The target is a DUF1488 domain-containing protein from Nitrosomonadales.

Target sequence: MNHHRVKRNEFRLGDGAAVSIEYWTDPKTVCVAAFGTDGHQISLAVYQASVDSADAFNPQIQEALIDSLANALEYDLINHPEIHVRKR

Starting nanobody, numbered sequentially along the chain: QVQLVESGGGLVQTGGSLRLSCAASGRSISTYNMGWFRQAPGKEREFVSSINSDGIISFYANSVKGRFTISRDNAKNTVYLQMNSLKAEDTAVYYCAAQGNPGIPLLLERLADYWGQGTQVTVSS

The predicted pose of the binder on its target:
């Protein structure tokens, strides 16, 4: 998979950690996750949205899904940080 | 009350595939977020994947992204986990979970209201 992540937003968590919310796309999907300055994923999950066909996945739909997922992930990280704490 | 019964576990070689099913009864799952968690021996139960009630947004642990696919069929009251490119690290008991309050993504075990009994997945080299 050609994994070209694009930054959507940056902010700091309550403990001061710098966070980058980044997205990438496939012909039918948008994926969003959060990353630290070292490039490791810090969000527990990758948030994904899919459409039924690539033809339905026009630029306007793609942008709307990116916004929706990125905003949701940022909200969850800020307001419910415990849902992204990974366990060993 | 929702009852969840997993099936489809078994023994498979590295690189193989399995498809887990979670049949729900008692209530329709159409308004529930549904998910899969797993527990390896000596470890705590960990998030694998979940899917929102409308089926549009899904969530994947980084360790399974690109290999596992969650889906739901509300008409059959069933959730699936397609597991491809299996690794030894995927060996665990897999549990189906349901969340009755869909306002927060089902990413942690404490957010689940109902659990299945689990199905064993063993990946051998």
């Amino acid at each position: 998979m050609n994994h070209h992540r694009v930054k959507r937003n940056e902010f700091r968590l309550g403990d001061g950690a710098a966070v980058s919310i980044e997205y990438w796309t496939d012909p039918k999907t948008v994926c969003v996750a959060a990353f630290g300055t070292d490039g490791h994923q810090i969000s527990l999950a990758v948030y994904q949205a899919s459409v039924d066909s690539a033809d339905a996945f026009n630029p306007q739909i793609q942008e709307a899904l990116i916004d929706s997922l990125a905003n949701a992930l940022e909200y969850d990280l800020i307001n419910h940080p415990e849902i992204h704490v990974r366990k060993r | 009350q929702v009852q969840l019964v997993e099936s489809g576990g078994g023994l498979v070689q590295t690189g193989g595939s399995l498809r887990l099913s979670c049949a729900a009864s008692g209530r329709s799952i159409s308004t529930y977020n549904m998910g899969w968690f797993r527990q390896a021996p000596g470890k705590e139960r960990e998030f694998v994947s979940s899917i929102n009630s409308d089926g549009i947004i899904s969530f994947y642990a980084n360790s399974v992204k690109g290999r596992f696919t969650i889906s739901r069929d509300n008409a059959k009251n069933t959730v699936y986990l397609q597991m491809n490119s299996l690794k030894a690290e995927d060996t665990a008991v897999y549990y189906c979970a349901a969340q009755g309050n869909p306002g927060i993504p089902l990413l942690l075990e404490r957010l689940a209201d109902y659990w299945g009994q689990g199905t064993q997945v063993t990946v051998s080299s």

All structures and binding outcomes described here are computational predictions, and none has been measured.

## Mutant 1: F59I

F59I, in CDR2, made predicted binding much weaker than in the starting design, the initial baseline. F59 had packed against Y47 on a target strand, whereas the mutant could not be placed reliably. A branched aliphatic side chain may have been a poor substitute for a flat ring against tyrosine.

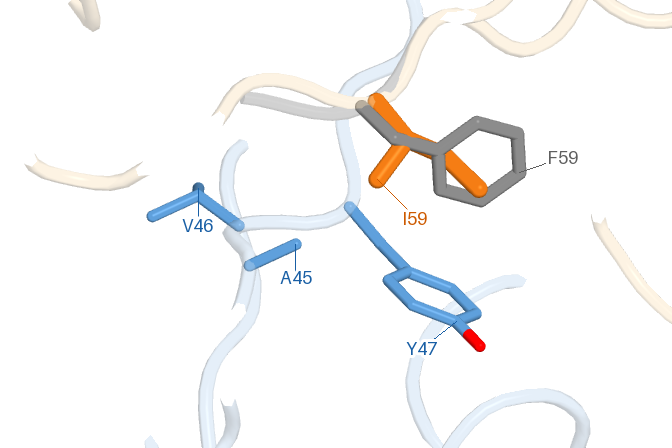
F59I near target A45, V46 and Y47, with the old side chain gray, the new one orange and target residues blue. Each close-up shows one of several predicted models, with close polar atoms joined by dashes; the text counts only contacts that most of the models share.

## Mutant 2: F59E/P105I

F59E/P105I was predicted to destabilize the complex severely. In the baseline, F59 met target Y47 and CDR3 residue P105 rested against D76 on a target helix. The mutant had no dependable binding geometry. Either the charge at 59 or the loss of proline's rigidity could have been responsible.

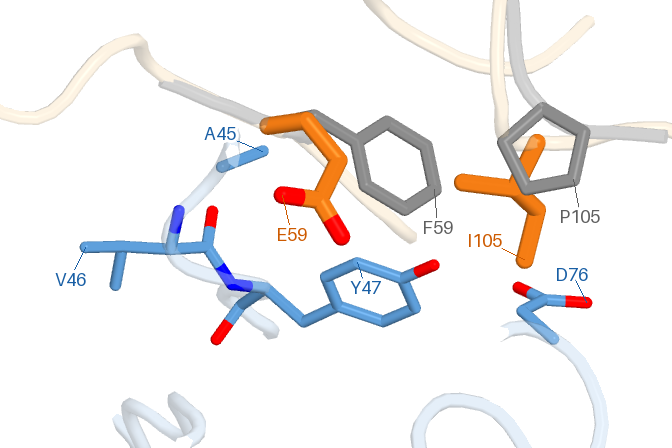
F59E/P105I laid onto the baseline pose, near target Y47 and D76.

## Mutant 3: D54N/S58R/P105G

With D54N/S58R/P105G, predicted binding was greatly reduced. In CDR2, position 54 still made no steady contact, and R58 kept the backbone hydrogen bond to target Q48. G105 only grazed target D76. New contacts appeared, including a backbone bond from I56 to target S50, but L107 lost target A45, and both L107 and L108 lost target I83. Glycine may have loosened CDR3, although its effect was not isolated.

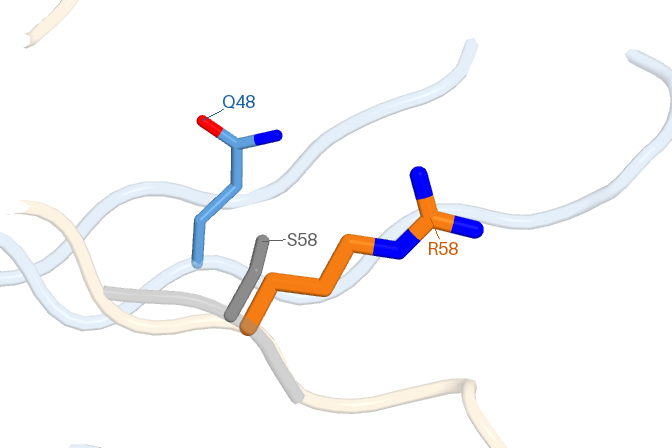
S58R beside target Q48.

## Mutant 4: S58Y/P105K

S58Y/P105K was predicted to impair binding sharply, and no convincing complex emerged. Both substitutions added bulk where compact residues had met target Q48 and D76. Lysine could in principle have paired with the aspartate, but any such benefit did not rescue the combination.

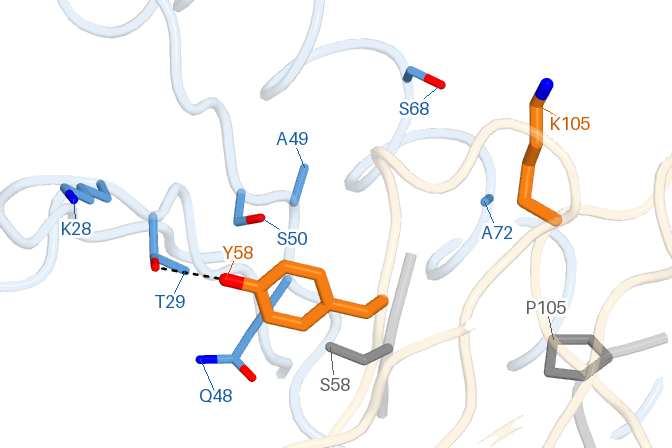
S58Y/P105K with nearby target residues, including Q48, S50, S68 and A72.

## Mutant 5: I56V/I57Y/L107Y

Predicted binding was far weaker for I56V/I57Y/L107Y. In the baseline, CDR2 residue I56 skimmed the target strand, I57 packed against target L69, and CDR3 residue L107 lay against target A45, Y47 and I83. The mutant's position was uncertain. Either tyrosine may have crowded a site suited to an aliphatic residue.

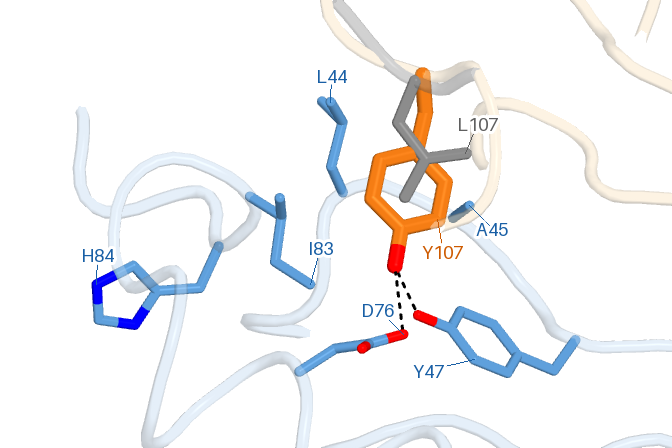
L107Y among target residues including A45, Y47 and I83.

## Mutant 6: F59Y

F59Y left predicted binding essentially unchanged, and the baseline was retained. Tyrosine packed against target Y47 as phenylalanine had. Set beside F59I, this suggested that the aromatic ring mattered and that an added hydroxyl was merely tolerated.

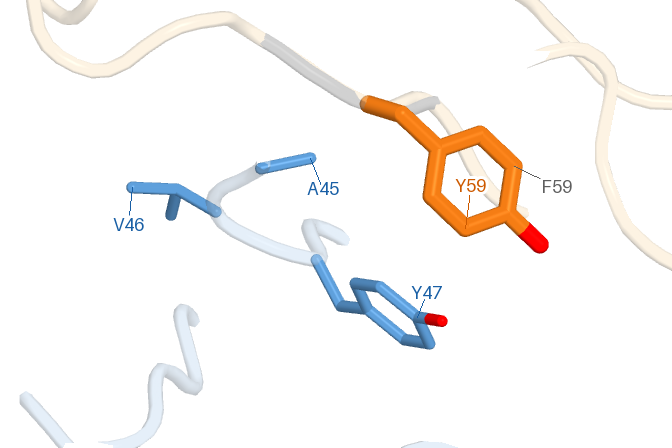
F59Y near target A45, V46 and Y47.

## Mutant 7: L107P/R110E

The CDR3 pair L107P/R110E was predicted to destabilize the complex greatly and gave no reliable model. Proline replaced a leucine that had packed against target A45, Y47 and I83, while glutamate replaced an arginine that had formed a salt bridge with target E82. Lost packing, a constrained backbone and charge repulsion were all possible causes.

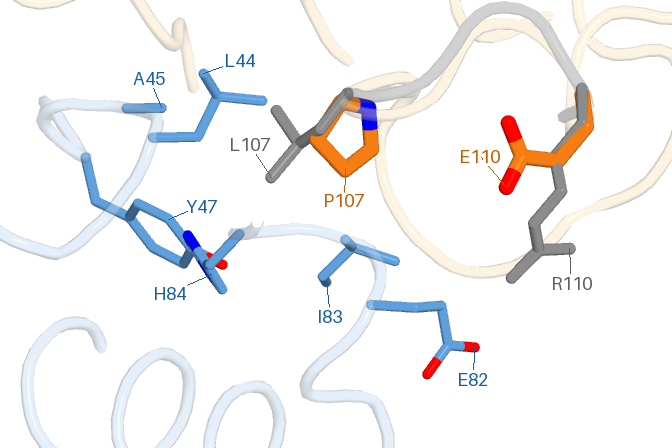
L107P/R110E laid onto the baseline pose, near target A45, Y47, E82 and I83.

## Mutant 8: I56H/R110H

I56H/R110H improved predicted binding and became the baseline. Where I56 had only brushed the target strand, H56 formed a backbone hydrogen bond with target S50. H110 gave up the salt bridge and scarcely reached target E82, so that ion pair was dispensable in this setting. Better strand pairing may have accounted for the gain, but neither substitution was tested alone.

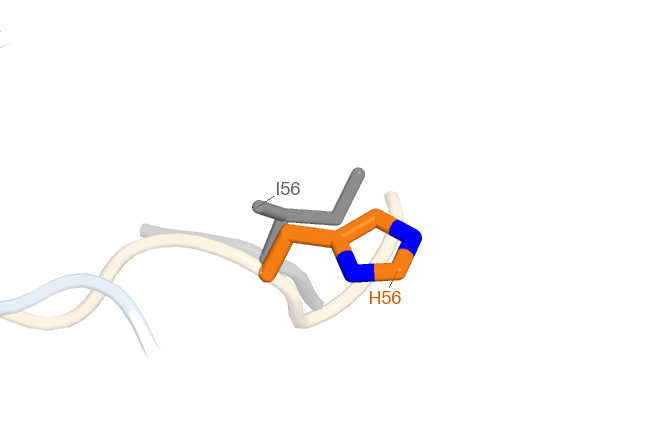
I56H, with no target residue close enough to be drawn.

## Mutant 9: S58Q

S58Q was predicted to stabilize the complex and was carried forward. Q58 preserved the backbone bond to target Q48 and added hydrogen bonds to target Q48 and S50, while neighboring I57 gained packing against target A49. Glutamine's amide can both donate and accept hydrogen bonds, and its greater length probably reached polar partners that serine could not.

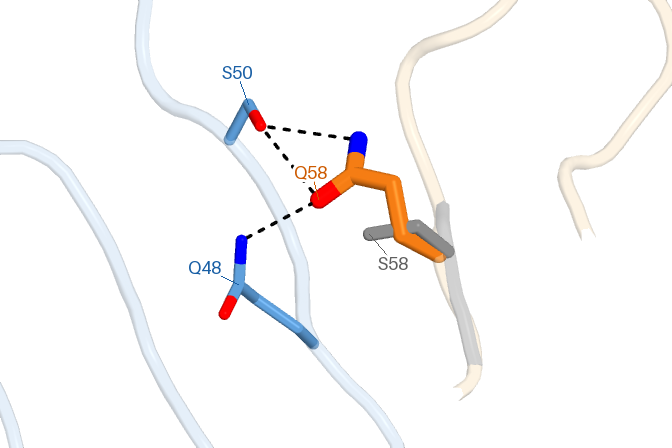
S58Q beside target Q48 and S50.

## Mutant 10: L106P

L106P, in CDR3, weakened predicted binding substantially, leaving the nanobody without a well-defined position on the target. L106 had made no steady target contact, so lost side-chain packing did not explain the result. A second proline directly after P105 may have forced an unsuitable loop shape.

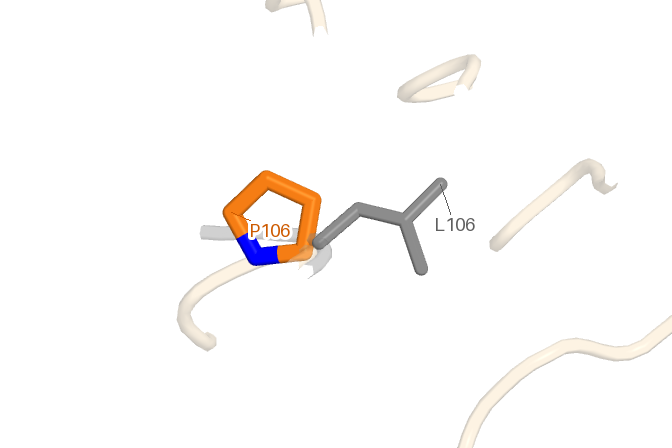
L106P, with no target residue near enough to be shown.

## Mutant 11: I57V/F59E/L107S

For I57V/F59E/L107S, predicted binding fell steeply, and no trustworthy complex was obtained. I57 had packed against target A49 and L69, F59 against target Y47, and L107 against target A45, Y47 and I83. Each substitution removed nonpolar surface, which probably eroded the packing, though their separate effects were unknown.

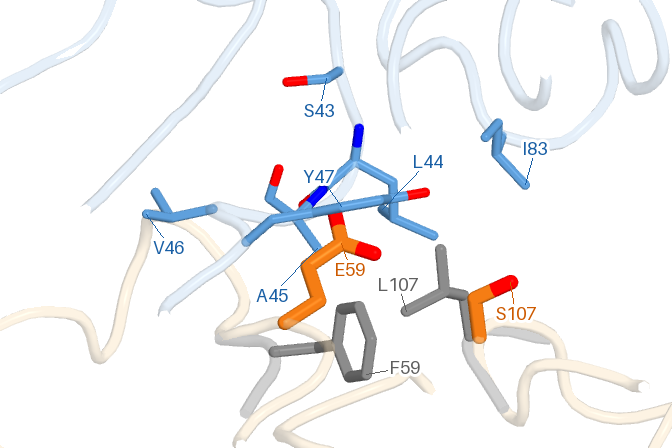
L107S and F59E laid onto the baseline pose, near target A45, Y47 and I83.

## Mutant 12: Q58W

Q58W was predicted to impair binding severely. Glutamine had hydrogen-bonded to target Q48 and S50, whereas the tryptophan mutant could not be positioned with confidence. The large, rigid indole probably fitted this polar site poorly and could not reproduce the amide's bonding.

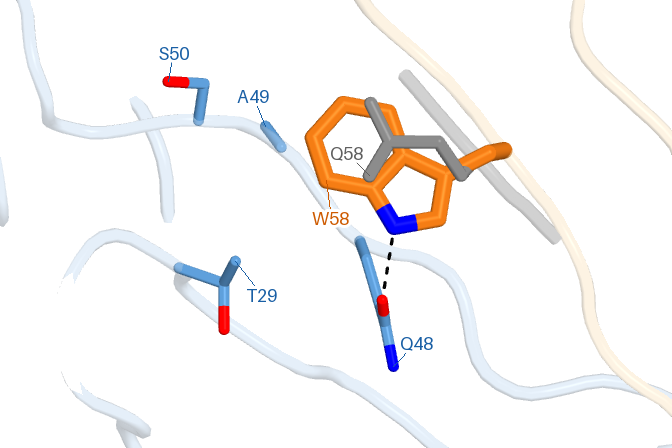
Q58W near target T29, Q48, A49 and S50.

## Mutant 13: H56I/Q58T

H56I/Q58T gave much weaker predicted binding. Restoring isoleucine removed the backbone bond from position 56 to target S50. T58 still hydrogen-bonded to the backbone of target Q48 but did not reach S50. I57 also lost target A49, and framework residue F47 lost target L44. The loss of bonding to S50 from both positions plausibly loosened the strand pairing.

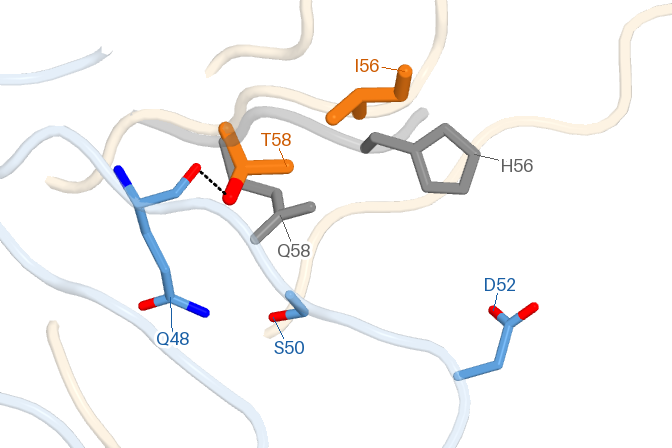
H56I/Q58T near target Q48, S50 and D52.

## Mutant 14: P105S/L106P/H110D

Predicted binding was stronger with P105S/L106P/H110D, which became the baseline. P105 had by then only grazed the target, whereas S105 hydrogen-bonded to target D76. P106 packed against target Y47 and H84, where leucine had made no steady contact. D110 lost even the marginal contact of H110 with target E82.

The interface also shifted elsewhere. Framework residue N62 gained a backbone bond to target L44, CDR3 residue I104 moved from target H80 to A72, and F47 and L107 both lost target A45. L106P alone had been strongly unfavorable in the predictions, so its effect depended on the accompanying substitutions. Moving the proline one position, rather than adding a second, may have reshaped the loop favorably.

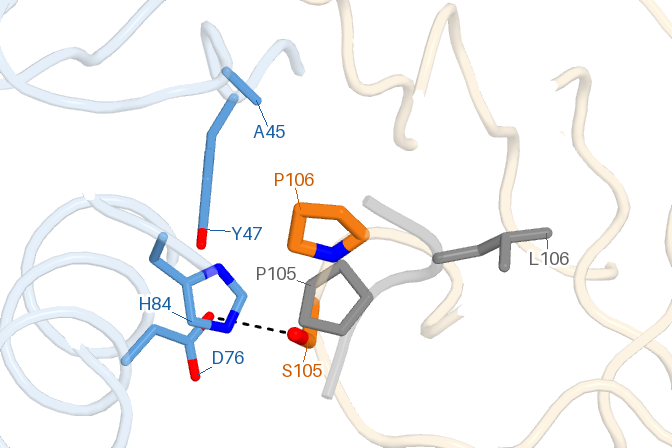
P105S and L106P near target Y47, D76 and H84.

## Mutant 15: F59L

F59L reduced predicted binding greatly. Leucine still packed against target Y47 and additionally touched target A45, so the contacts alone did not explain the loss. Together with F59I and F59Y, the result pointed to a need for an aromatic ring rather than hydrophobicity alone.

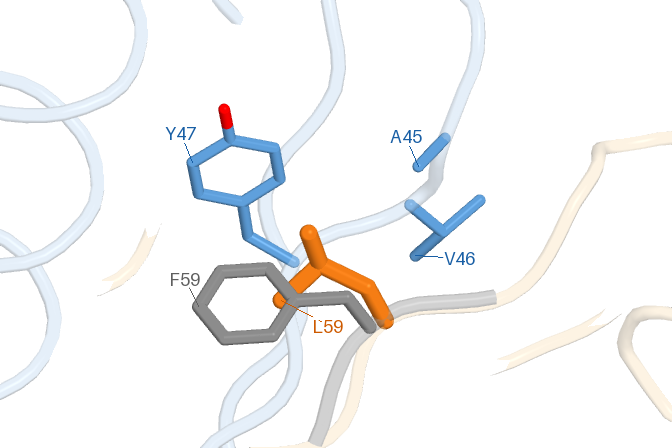
F59L beside target A45, V46 and Y47.

## Mutant 16: L108F

L108F, in CDR3, was predicted to impair binding. L108 had lightly touched target I83 and H84, while F108 packed against target H80 and I83. The added packing did not account for the decline, although the larger ring may have strained the loop.

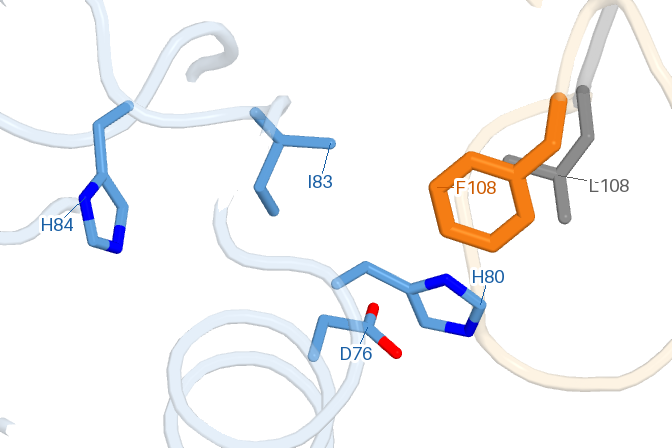
L108F near target D76, H80, I83 and H84.

## Mutant 17: I104L/S105Y/L108S

I104L/S105Y/L108S was predicted to destabilize the complex considerably. L104 kept the packing against target A72, but Y105 lost the hydrogen bond to target D76, and S108 made only faint contact with target I83. The backbone bond from N62 to target L44 also disappeared. The lost hydrogen bonds were a plausible cause, though no substitution was isolated.

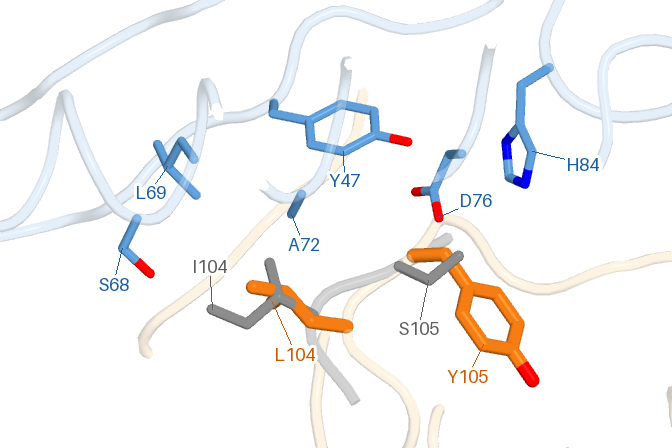
I104L and S105Y near target residues including Y47, A72 and D76.

## What the predictions favored

Mutant 14 was the best design, with much stronger predicted binding than the starting nanobody and a confidently modelled interface. Relative to the start, it carried I56H/S58Q/P105S/L106P/R110D.

Final sequence: QVQLVESGGGLVQTGGSLRLSCAASGRSISTYNMGWFRQAPGKEREFVSSINSDGHIQFYANSVKGRFTISRDNAKNTVYLQMNSLKAEDTAVYYCAAQGNPGISPLLEDLADYWGQGTQVTVSS

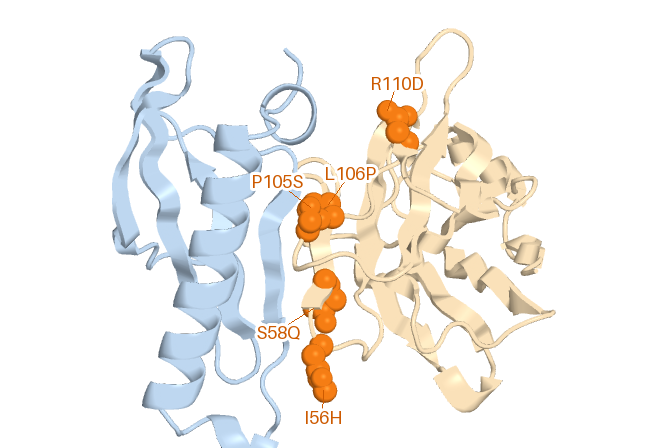
The final complex, with the target pale blue, the nanobody pale orange and side chains that differ from the start as orange spheres.

The predictions favored a binder that paired with the target's exposed strand and adjoining loop. Backbone hydrogen bonds joined binder H56, Q58, Y60 and N62 to target S50, Q48, V46 and L44, respectively. The framework added support through F47 against target L44, K65 against target V46 and Q48, and a salt bridge from E44 to target K87, although no framework position was varied.

The clearest side-chain preferences were an aromatic ring at binder position 59, against target Y47, and glutamine at 58, reaching target Q48 and S50. In CDR3, the predictions favored an aliphatic residue at 104 against target A72, a small hydrogen-bond donor at 105 for target D76, and proline at 106 against target Y47 and H84. These CDR3 features, like histidine at 56, were supported only in combination, and a salt bridge from position 110 was unnecessary.

The predictions disfavored aliphatic residues at 59, tryptophan at 58, phenylalanine at 108 and consecutive prolines at 105 and 106. They also advised caution at I57 and L107, since every mutant altering either had much weaker predicted binding, though always alongside other substitutions.